# Side-chain swaps in a nanobody designed against a DUF4890 protein

The target is a DUF4890 domain-containing protein from Bacteroidota.

Target sequence: MSLFSKFLGGNKSGGSGADKASAFILALKNDLGLDSQQQAGVEAALRSFFEDRKAAKQARDKAKVQAEKREFQDEIMSILNPEQQQKFRDKFQVYRELLKGK

Starting nanobody (residues numbered sequentially): QVQLVESGGSLVQPGGSLRLSCAASGRTRSLLAMGWFRQAPGKEREFVAAINWDGSSTNYADSAKGRFTLSRDNTKNTVYLQMNSLKPDDTAVYYCAAAYLYYPMLNVEEVKYWGQGTQVTVSS

Here is the predicted structure of the unmutated complex.
Amino acid sequence: MSLFSKFLGGNKSGGSGADKASAFILALKNDLGLDSQQQAGVEAALRSFFEDRKAAKQARDKAKVQAEKREFQDEIMSILNPEQQQKFRDKFQVYRELLKGK
Amino acid sequence: QVQLVESGGSLVQPGGSLRLSCAASGRTRSLLAMGWFRQAPGKEREFVAAINWDGSSTNYADSAKGRFTLSRDNTKNTVYLQMNSLKPDDTAVYYCAAAYLYYPMLNVEEVKYWGQGTQVTVSS
Repeated sequence: MSLFSKFLGGNKSGGSGADKASAFILALKNDLGLDSQQQAGVEAALRSFFEDRKAAKQARDKAKVQAEKREFQDEIMSILNPEQQQKFRDKFQVYRELLKGK
Repeated sequence: QVQLVESGGSLVQPGGSLRLSCAASGRTRSLLAMGWFRQAPGKEREFVAAINWDGSSTNYADSAKGRFTLSRDNTKNTVYLQMNSLKPDDTAVYYCAAAYLYYPMLNVEEVKYWGQGTQVTVSS
């Protein structure tokens, strides 16, 4: 089992959540040059984001869904160094669309 | 956001033991590192110990090795610092710390969240 599949094994989205997470992580790794600790941090942030967003949507809590997006962005920015942060901001819409699956 | 609440600080005699607790609340599943720093009056805040998210790796400052044990209870989002053979030099405010990245010897700059601190005093 790949690291990404193991990390997302609790999602149950028929692989589509794992595919989105893998694409996001690969894009960040290729664009930003993540070290192994940063990659682990991004994986943890993604897992937390998808789990918390799913719970918020099941509870029909629109404000919490938006709060989870902000928390995720803050977590990613905390993981990245200043140079990586700028690169992430420059391509933010590309990374965002990878998580939407569009 | 994450809040950290320490407890367990007390006055103890030299050679005594004390267990500190730090409970984390909020969005804690993204934290890969938790640990403890301490600060004696007039000194810089210094690293004591850190543990990774699954408990598989712990590291200690030289001053703590062999006397302190850091452990984690994932079901309560809590870390514990068991301090044995306490010395007057261990007197300090102990701060719980959490970070998104785990490195064996956390720097102050890597810490994202701090608790308010708990006083430990080792005195006759």

Nothing here is measured: the structures are predicted, and each effect is judged by a computed interface score.

## CDR1 and CDR3 near target Gln37 and Gly41

The first mutant, with glutamine in place of binder Leu32 in CDR1 and serine in place of Tyr103 in CDR3, is superior to the start by the score. Leu32 lies against target Ala40 and Gly41, whereas Gln32 keeps only the glycine. Ser103 loses the tyrosine's contact with target Gln37, but binder Leu101 now reaches that residue, and binder Tyr100 reaches target Ile79. Two more polar side chains may let the loops settle differently. This mutant becomes the reference, the running best on which new swaps are made.

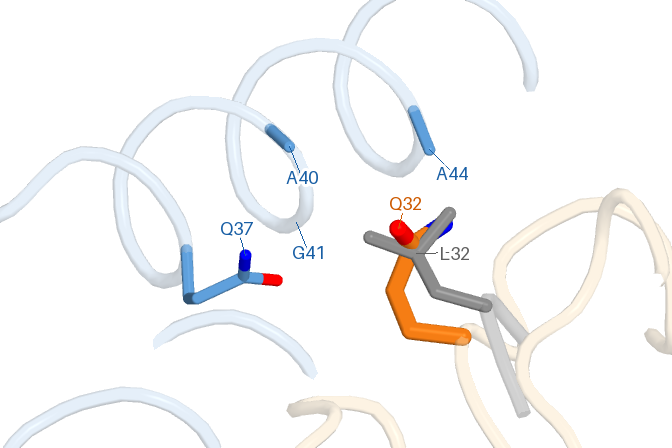
Glutamine (new side chain, orange) in place of Leu32 (old, gray), with target Gln37, Ala40, Gly41 and Ala44 (blue). Only one of the repeated predictions is pictured each time, with dashes for its possible hydrogen bonds; the description keeps to bonds found in a majority of the models.

Asparagine in place of Tyr102 and tyrosine in place of Lys112, both in CDR3, give a mutant that is inferior by the score. Position 102 loses a faint contact with target Gln37. Lys112 grazes target Asp74 and Ser78, but Tyr112 sits against target Gln37 and Gln38, hydrogen bonding to the latter. The nanobody docks differently, so these contacts are not simple additions to the old interface.

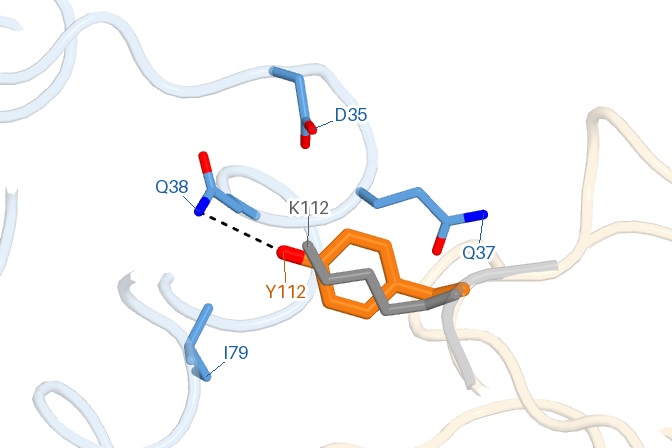
Tyrosine in place of Lys112 near target Gln37 and Gln38, with the old binder overlaid on the new pose.

Restoring leucine in place of Gln32 is far inferior by the score. Gln32 rests on target Gly41, while the leucine mutant cannot be placed reliably on the target. Glutamine therefore matters when Ser103 is present, perhaps because an amide tolerates a partly exposed site better than a hydrocarbon does.

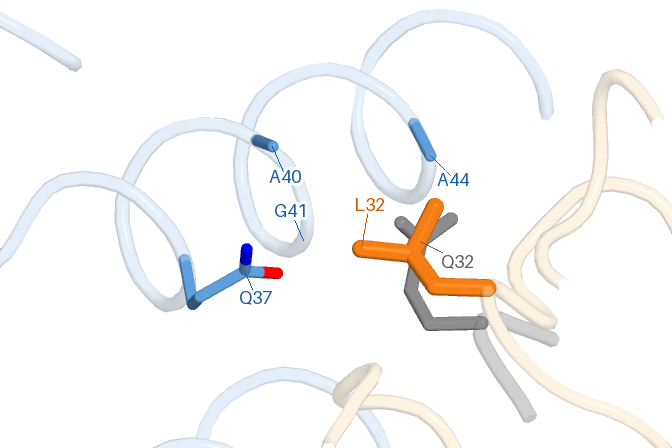
Leucine in place of Gln32, beside target Ala40 and Gly41.

## Around target Ser78 and Ile79

With histidine in place of Tyr100 in CDR3, the mutant is superior by the score and becomes the reference. Both rings lie against target Glu75 and Ile79, so the contacts do not explain the gain. The smaller polar ring may fit better between an acid and a hydrophobic side chain.

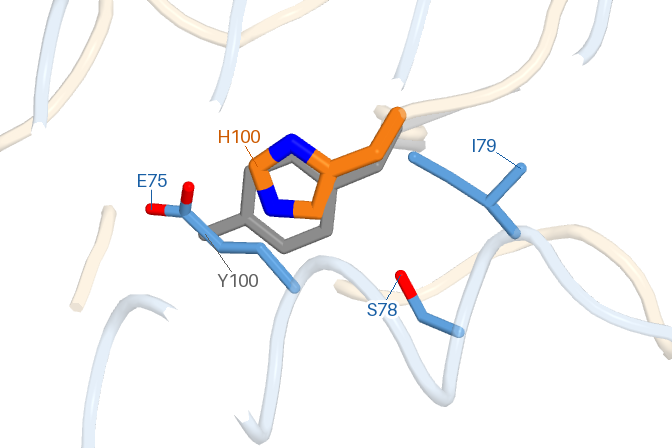
Histidine in place of Tyr100, with target Glu75, Ser78 and Ile79.

The next mutant combines leucine in place of Asn52 in CDR2 with three CDR3 swaps: threonine in place of Pro104, glutamate in place of Val108 and glutamine in place of Glu110. It is superior by the score, and all four are carried forward. None of these positions holds a steady contact before or after, although Gln110 now brushes target Ser78. Binder Tyr102, however, gains a backbone-to-backbone hydrogen bond with target Gln37 and a contact with target Ala40. This suggests an indirect change in loop shape, which cannot be assigned to one swap.

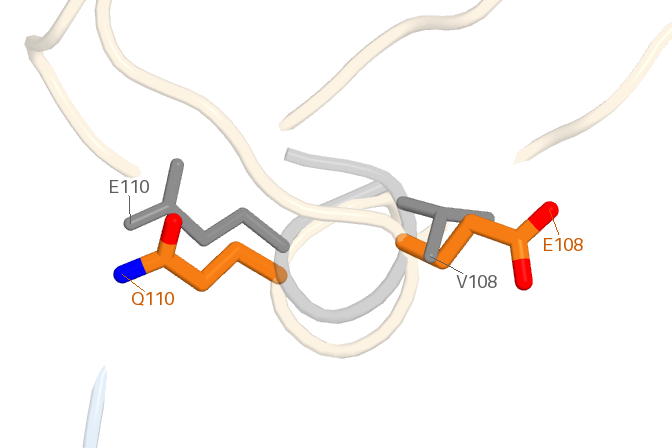
Glutamine in place of Glu110 and glutamate in place of Val108, with no target residue near enough to show.

## The target's acidic patch and Gln37 edge

Proline in place of Arg27 in CDR1, together with glycine in place of Lys112, is far inferior by the score, and no dependable complex is predicted. In the reference, Arg27 forms salt bridges with an acidic patch (target Asp52, Glu68 and Glu75) and hydrogen bonds to target Ser48, while Lys112 pairs with target Asp74. Losing both positive charges probably costs much of the attraction, and proline may also distort CDR1.

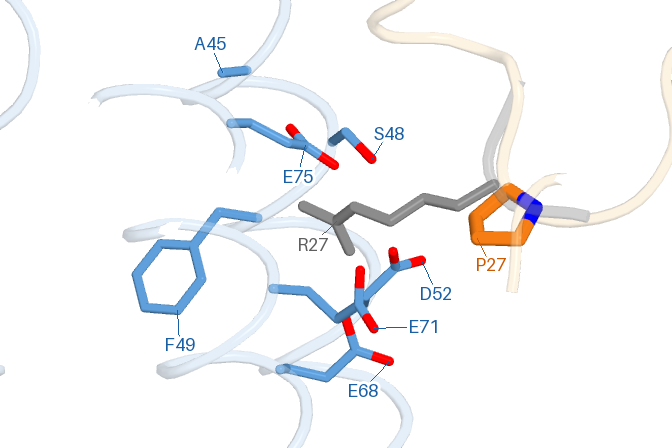
Proline in place of Arg27, overlaid on the earlier pose, with target Ser48, Asp52, Glu68 and Glu75.

A CDR3 mutant carries tyrosine in place of His100, aspartate in place of Tyr102, alanine in place of Asn107 and glutamate in place of Gln110. By the score it is far inferior, and its placement is uncertain. The swaps alter His100, which meets target Glu75 and Ile79, and Tyr102, which meets target Gln37 and Ala40; the other two positions make little or no contact. Added negative charge may be repelled by this acidic surface, though no swap is isolated.

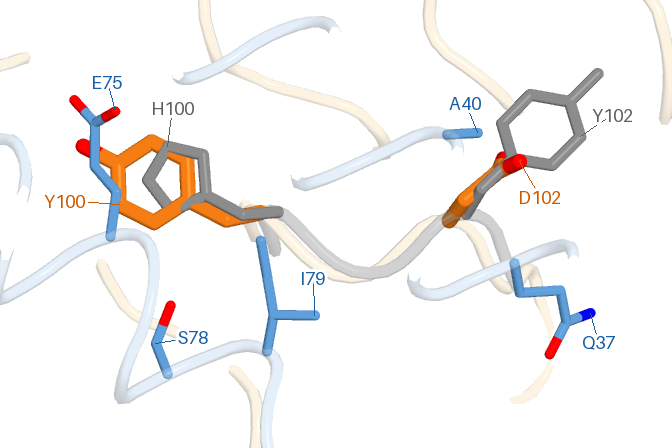
Tyrosine in place of His100 and aspartate in place of Tyr102, with target Gln37, Ala40, Glu75 and Ile79.

Threonine in place of Ser103 is about level with the reference by the score and is not kept. Serine only skims target Gln37, whereas threonine rests against it and forms a hydrogen bond. The new bond may merely replace one with water.

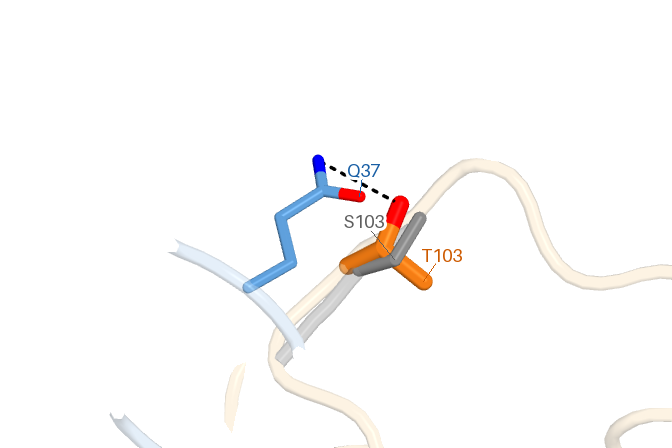
Threonine in place of Ser103, beside target Gln37.

In CDR1, lysine in place of Arg27 with threonine in place of Ser30 proves inferior by the score. Lys27 keeps the salt bridges to the acidic patch but no longer lies along target Glu75. Thr30 takes up that packing and retains serine's hydrogen bond to the same glutamate, while binder Arg29 gains a hydrogen bond to target Ser48. These contacts offer no clear explanation, although arginine's broad guanidinium group may span several acids better than lysine's compact amine.

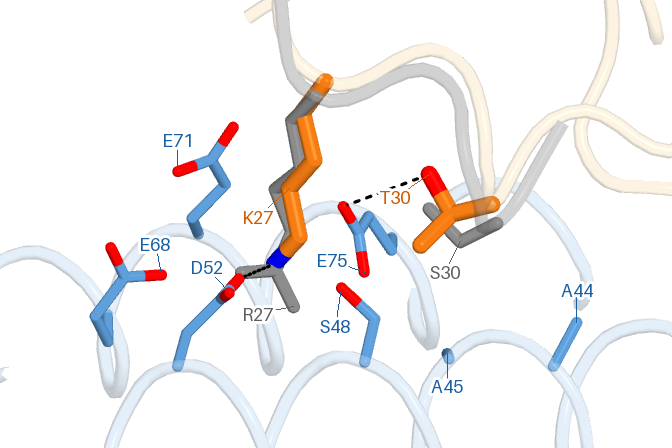
Lysine in place of Arg27 and threonine in place of Ser30, with target Ser48, Asp52, Glu68 and Glu75.

Glutamine in place of Arg27, lysine in place of Arg29, isoleucine in place of Ser103 and glutamate in place of Tyr113 together are far inferior by the score. No trustworthy pose emerges. In the reference, Arg27 engages the patch and Arg29 pairs with target Glu51 and Asp52, while Ser103 and Tyr113 lightly touch target Gln37 and Glu75, respectively. Neutralizing position 27 while adding an acid near the patch plausibly spoils the charge match.

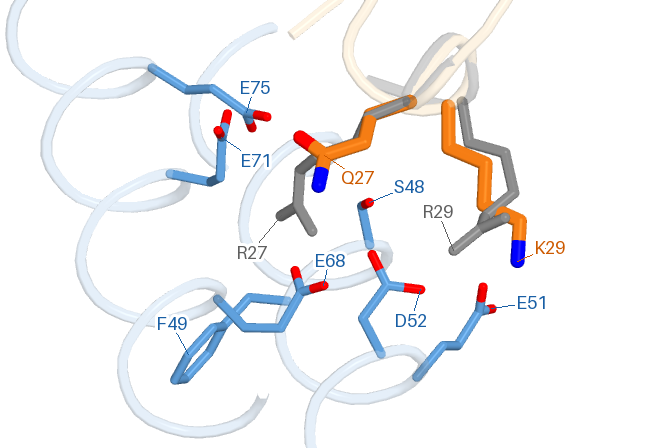
Glutamine in place of Arg27 and lysine in place of Arg29, overlaid on the earlier pose, with target Glu51, Asp52, Glu68 and Glu75.

Phenylalanine in place of Tyr102 is inferior by the score. The backbone hydrogen bond to target Gln37 persists, as does the packing against target Gln37 and Ala40, leaving the loss unexplained by contacts. Since only a hydroxyl is removed, this edge may prefer a neutral polar group.

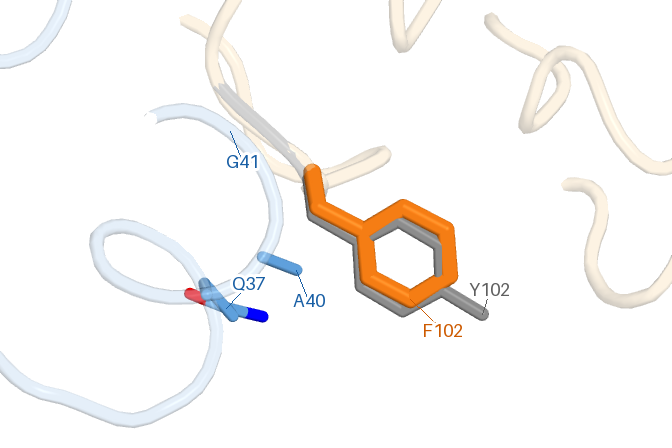
Phenylalanine in place of Tyr102, with target Gln37, Ala40 and Gly41.

## Binder position 27 between the target helices

On its own, glutamine in place of Arg27 is inferior by the score. Gln27 still lies against target Glu71, but arginine's salt bridges give way to a hydrogen bond with target Glu68. Binder Tyr113 gains a hydrogen bond to target Glu71. Neutral donors apparently cannot make up for a positive charge among these carboxylates.

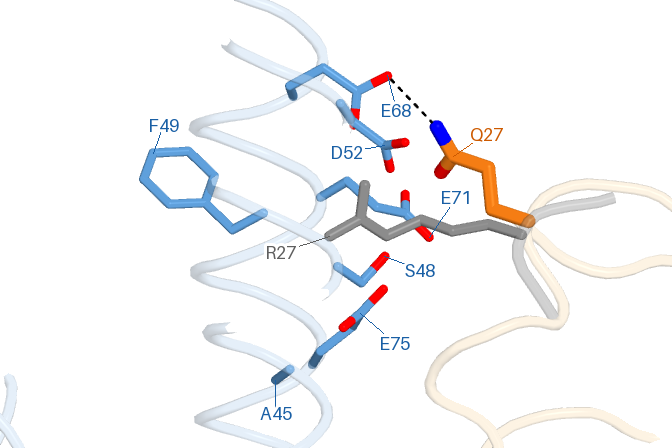
Glutamine in place of Arg27, with target Asp52, Glu68, Glu71 and Glu75.

Pairing asparagine in place of Arg27 with leucine in place of His100 yields a mutant far inferior by the score. The short, neutral Asn27 trades the salt bridges for a hydrogen bond to target Asp52. Leu100 keeps histidine's contacts with target Glu75 and Ile79, and binder Ser103 settles against target Gln37. The contacts point to position 27, but a cost from leucine cannot be excluded.

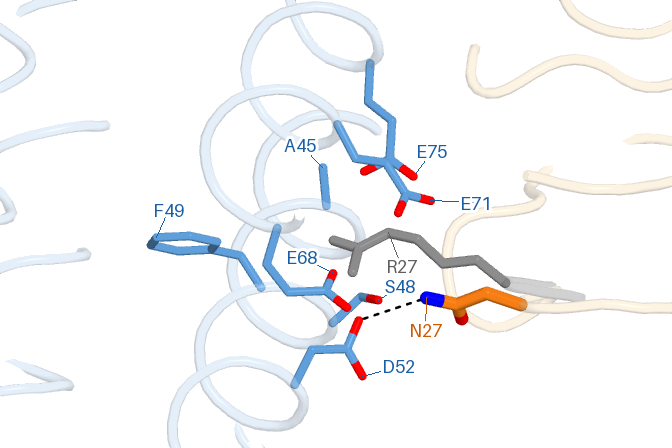
Asparagine in place of Arg27, with target Ser48, Asp52, Glu68 and Glu75.

When lysine in place of Arg27 accompanies isoleucine in place of Leu101 in CDR3, the result is inferior by the score. Lys27 pairs with target Asp52 and Glu68 but loses target Glu75 and Ser48. Ile101 covers target Gln37 and Gln38 as leucine does. Lysine again seems an incomplete substitute, although neither lysine mutant tests it alone.

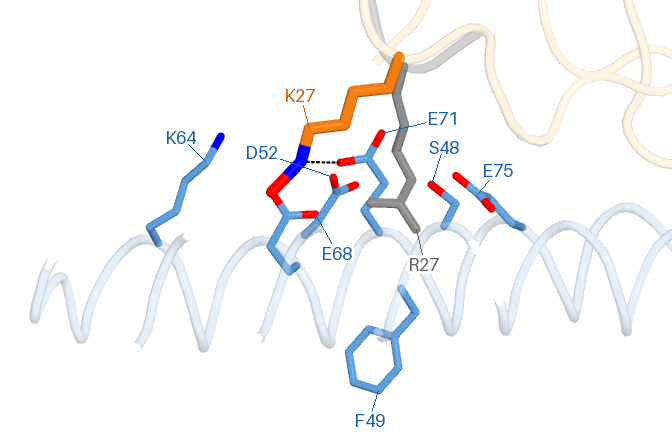
Lysine in place of Arg27, with target Ser48, Asp52, Glu68 and Glu75.

## The flanks at target Ala40 and Glu51

Asparagine in place of Tyr102 and asparagine in place of Met105, both in CDR3, make a mutant that is superior by the score and becomes the reference. Asn102 preserves the backbone hydrogen bond to target Gln37 and the packing against target Gln37 and Ala40, so neither requires a ring. Position 105 has no lasting contact in either form. The contacts leave the gain unexplained, though polar amides may suit an exposed loop. The earlier Asn102 mutant fared differently, but it also carried Tyr112, in another background and pose.

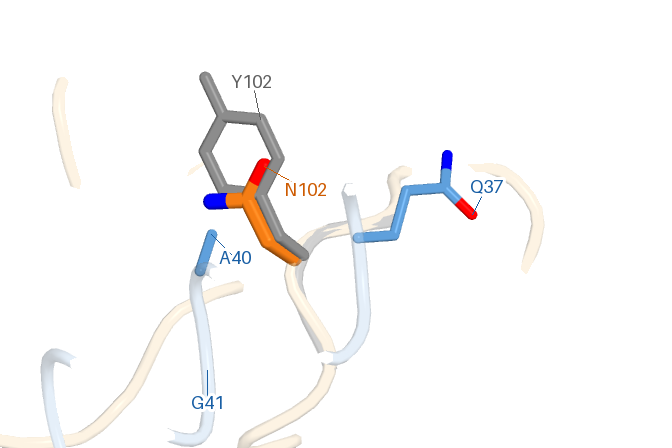
Asparagine in place of Tyr102, with target Gln37, Ala40 and Gly41.

Serine in place of Arg29 with glutamate in place of Gln110 is inferior by the score. Ser29 hydrogen bonds to target Ser48, which binder Arg27 also now lies against, but the salt bridges from position 29 to target Glu51 and Asp52 are gone. Position 110 stays in marginal contact with target Ser78. Both swaps make the binder more negative, which probably suits this surface poorly.

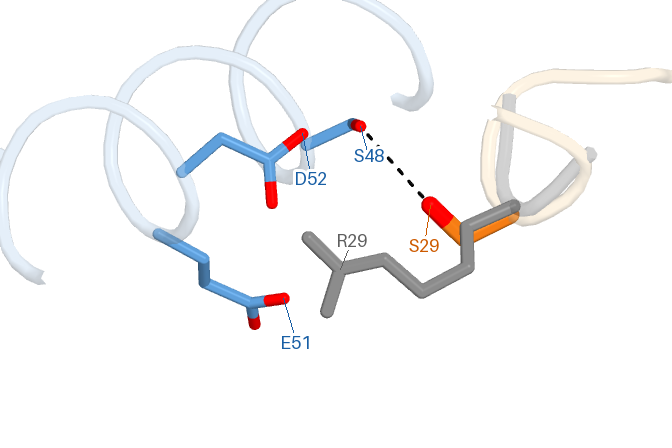
Serine in place of Arg29, with target Ser48, Glu51 and Asp52.

## The whole interface

The best design is the reference carrying Gln32, Leu52, His100, Asn102, Ser103, Thr104, Asn105, Glu108 and Gln110. It is far superior to the start by the score, and its interface is predicted with confidence.

Final sequence: QVQLVESGGSLVQPGGSLRLSCAASGRTRSLQAMGWFRQAPGKEREFVAAILWDGSSTNYADSAKGRFTLSRDNTKNTVYLQMNSLKPDDTAVYYCAAAHLNSTNLNEEQVKYWGQGTQVTVSS

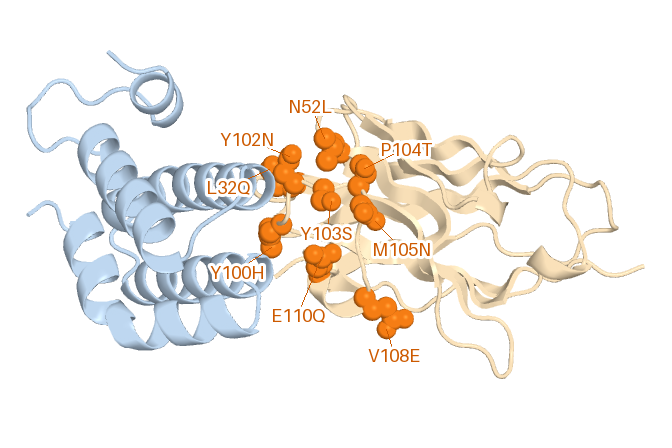
The final complex, with the target pale blue, the binder pale orange and side chains that differ from the start as orange spheres.

The predictions favor a positively charged CDR1 against this helical, acidic face. Binder Arg27 bridges target Asp52, Glu68 and Glu75, and binder Arg29 pairs with target Glu51 and Asp52. Hydrogen bonds from binder Ser30 to target Glu75, and from the backbone of binder Gln1 to target Glu71, support them.

Elsewhere they favor modest, polar binder side chains: glutamine at 32 over target Gly41, histidine at 100 against target Glu75 and Ile79, and a neutral polar residue at 102, whose backbone bonds to target Gln37. Binder Leu101 supplies packing against target Gln37 and Gln38, and binder Lys112 rests on target Ser78.

The predictions disfavor replacing Arg27, restoring leucine at 32 and placing phenylalanine at 102. On the less direct evidence of combined swaps, they also disfavor losing Arg29 or Lys112 and adding acids at binder positions that touch the target.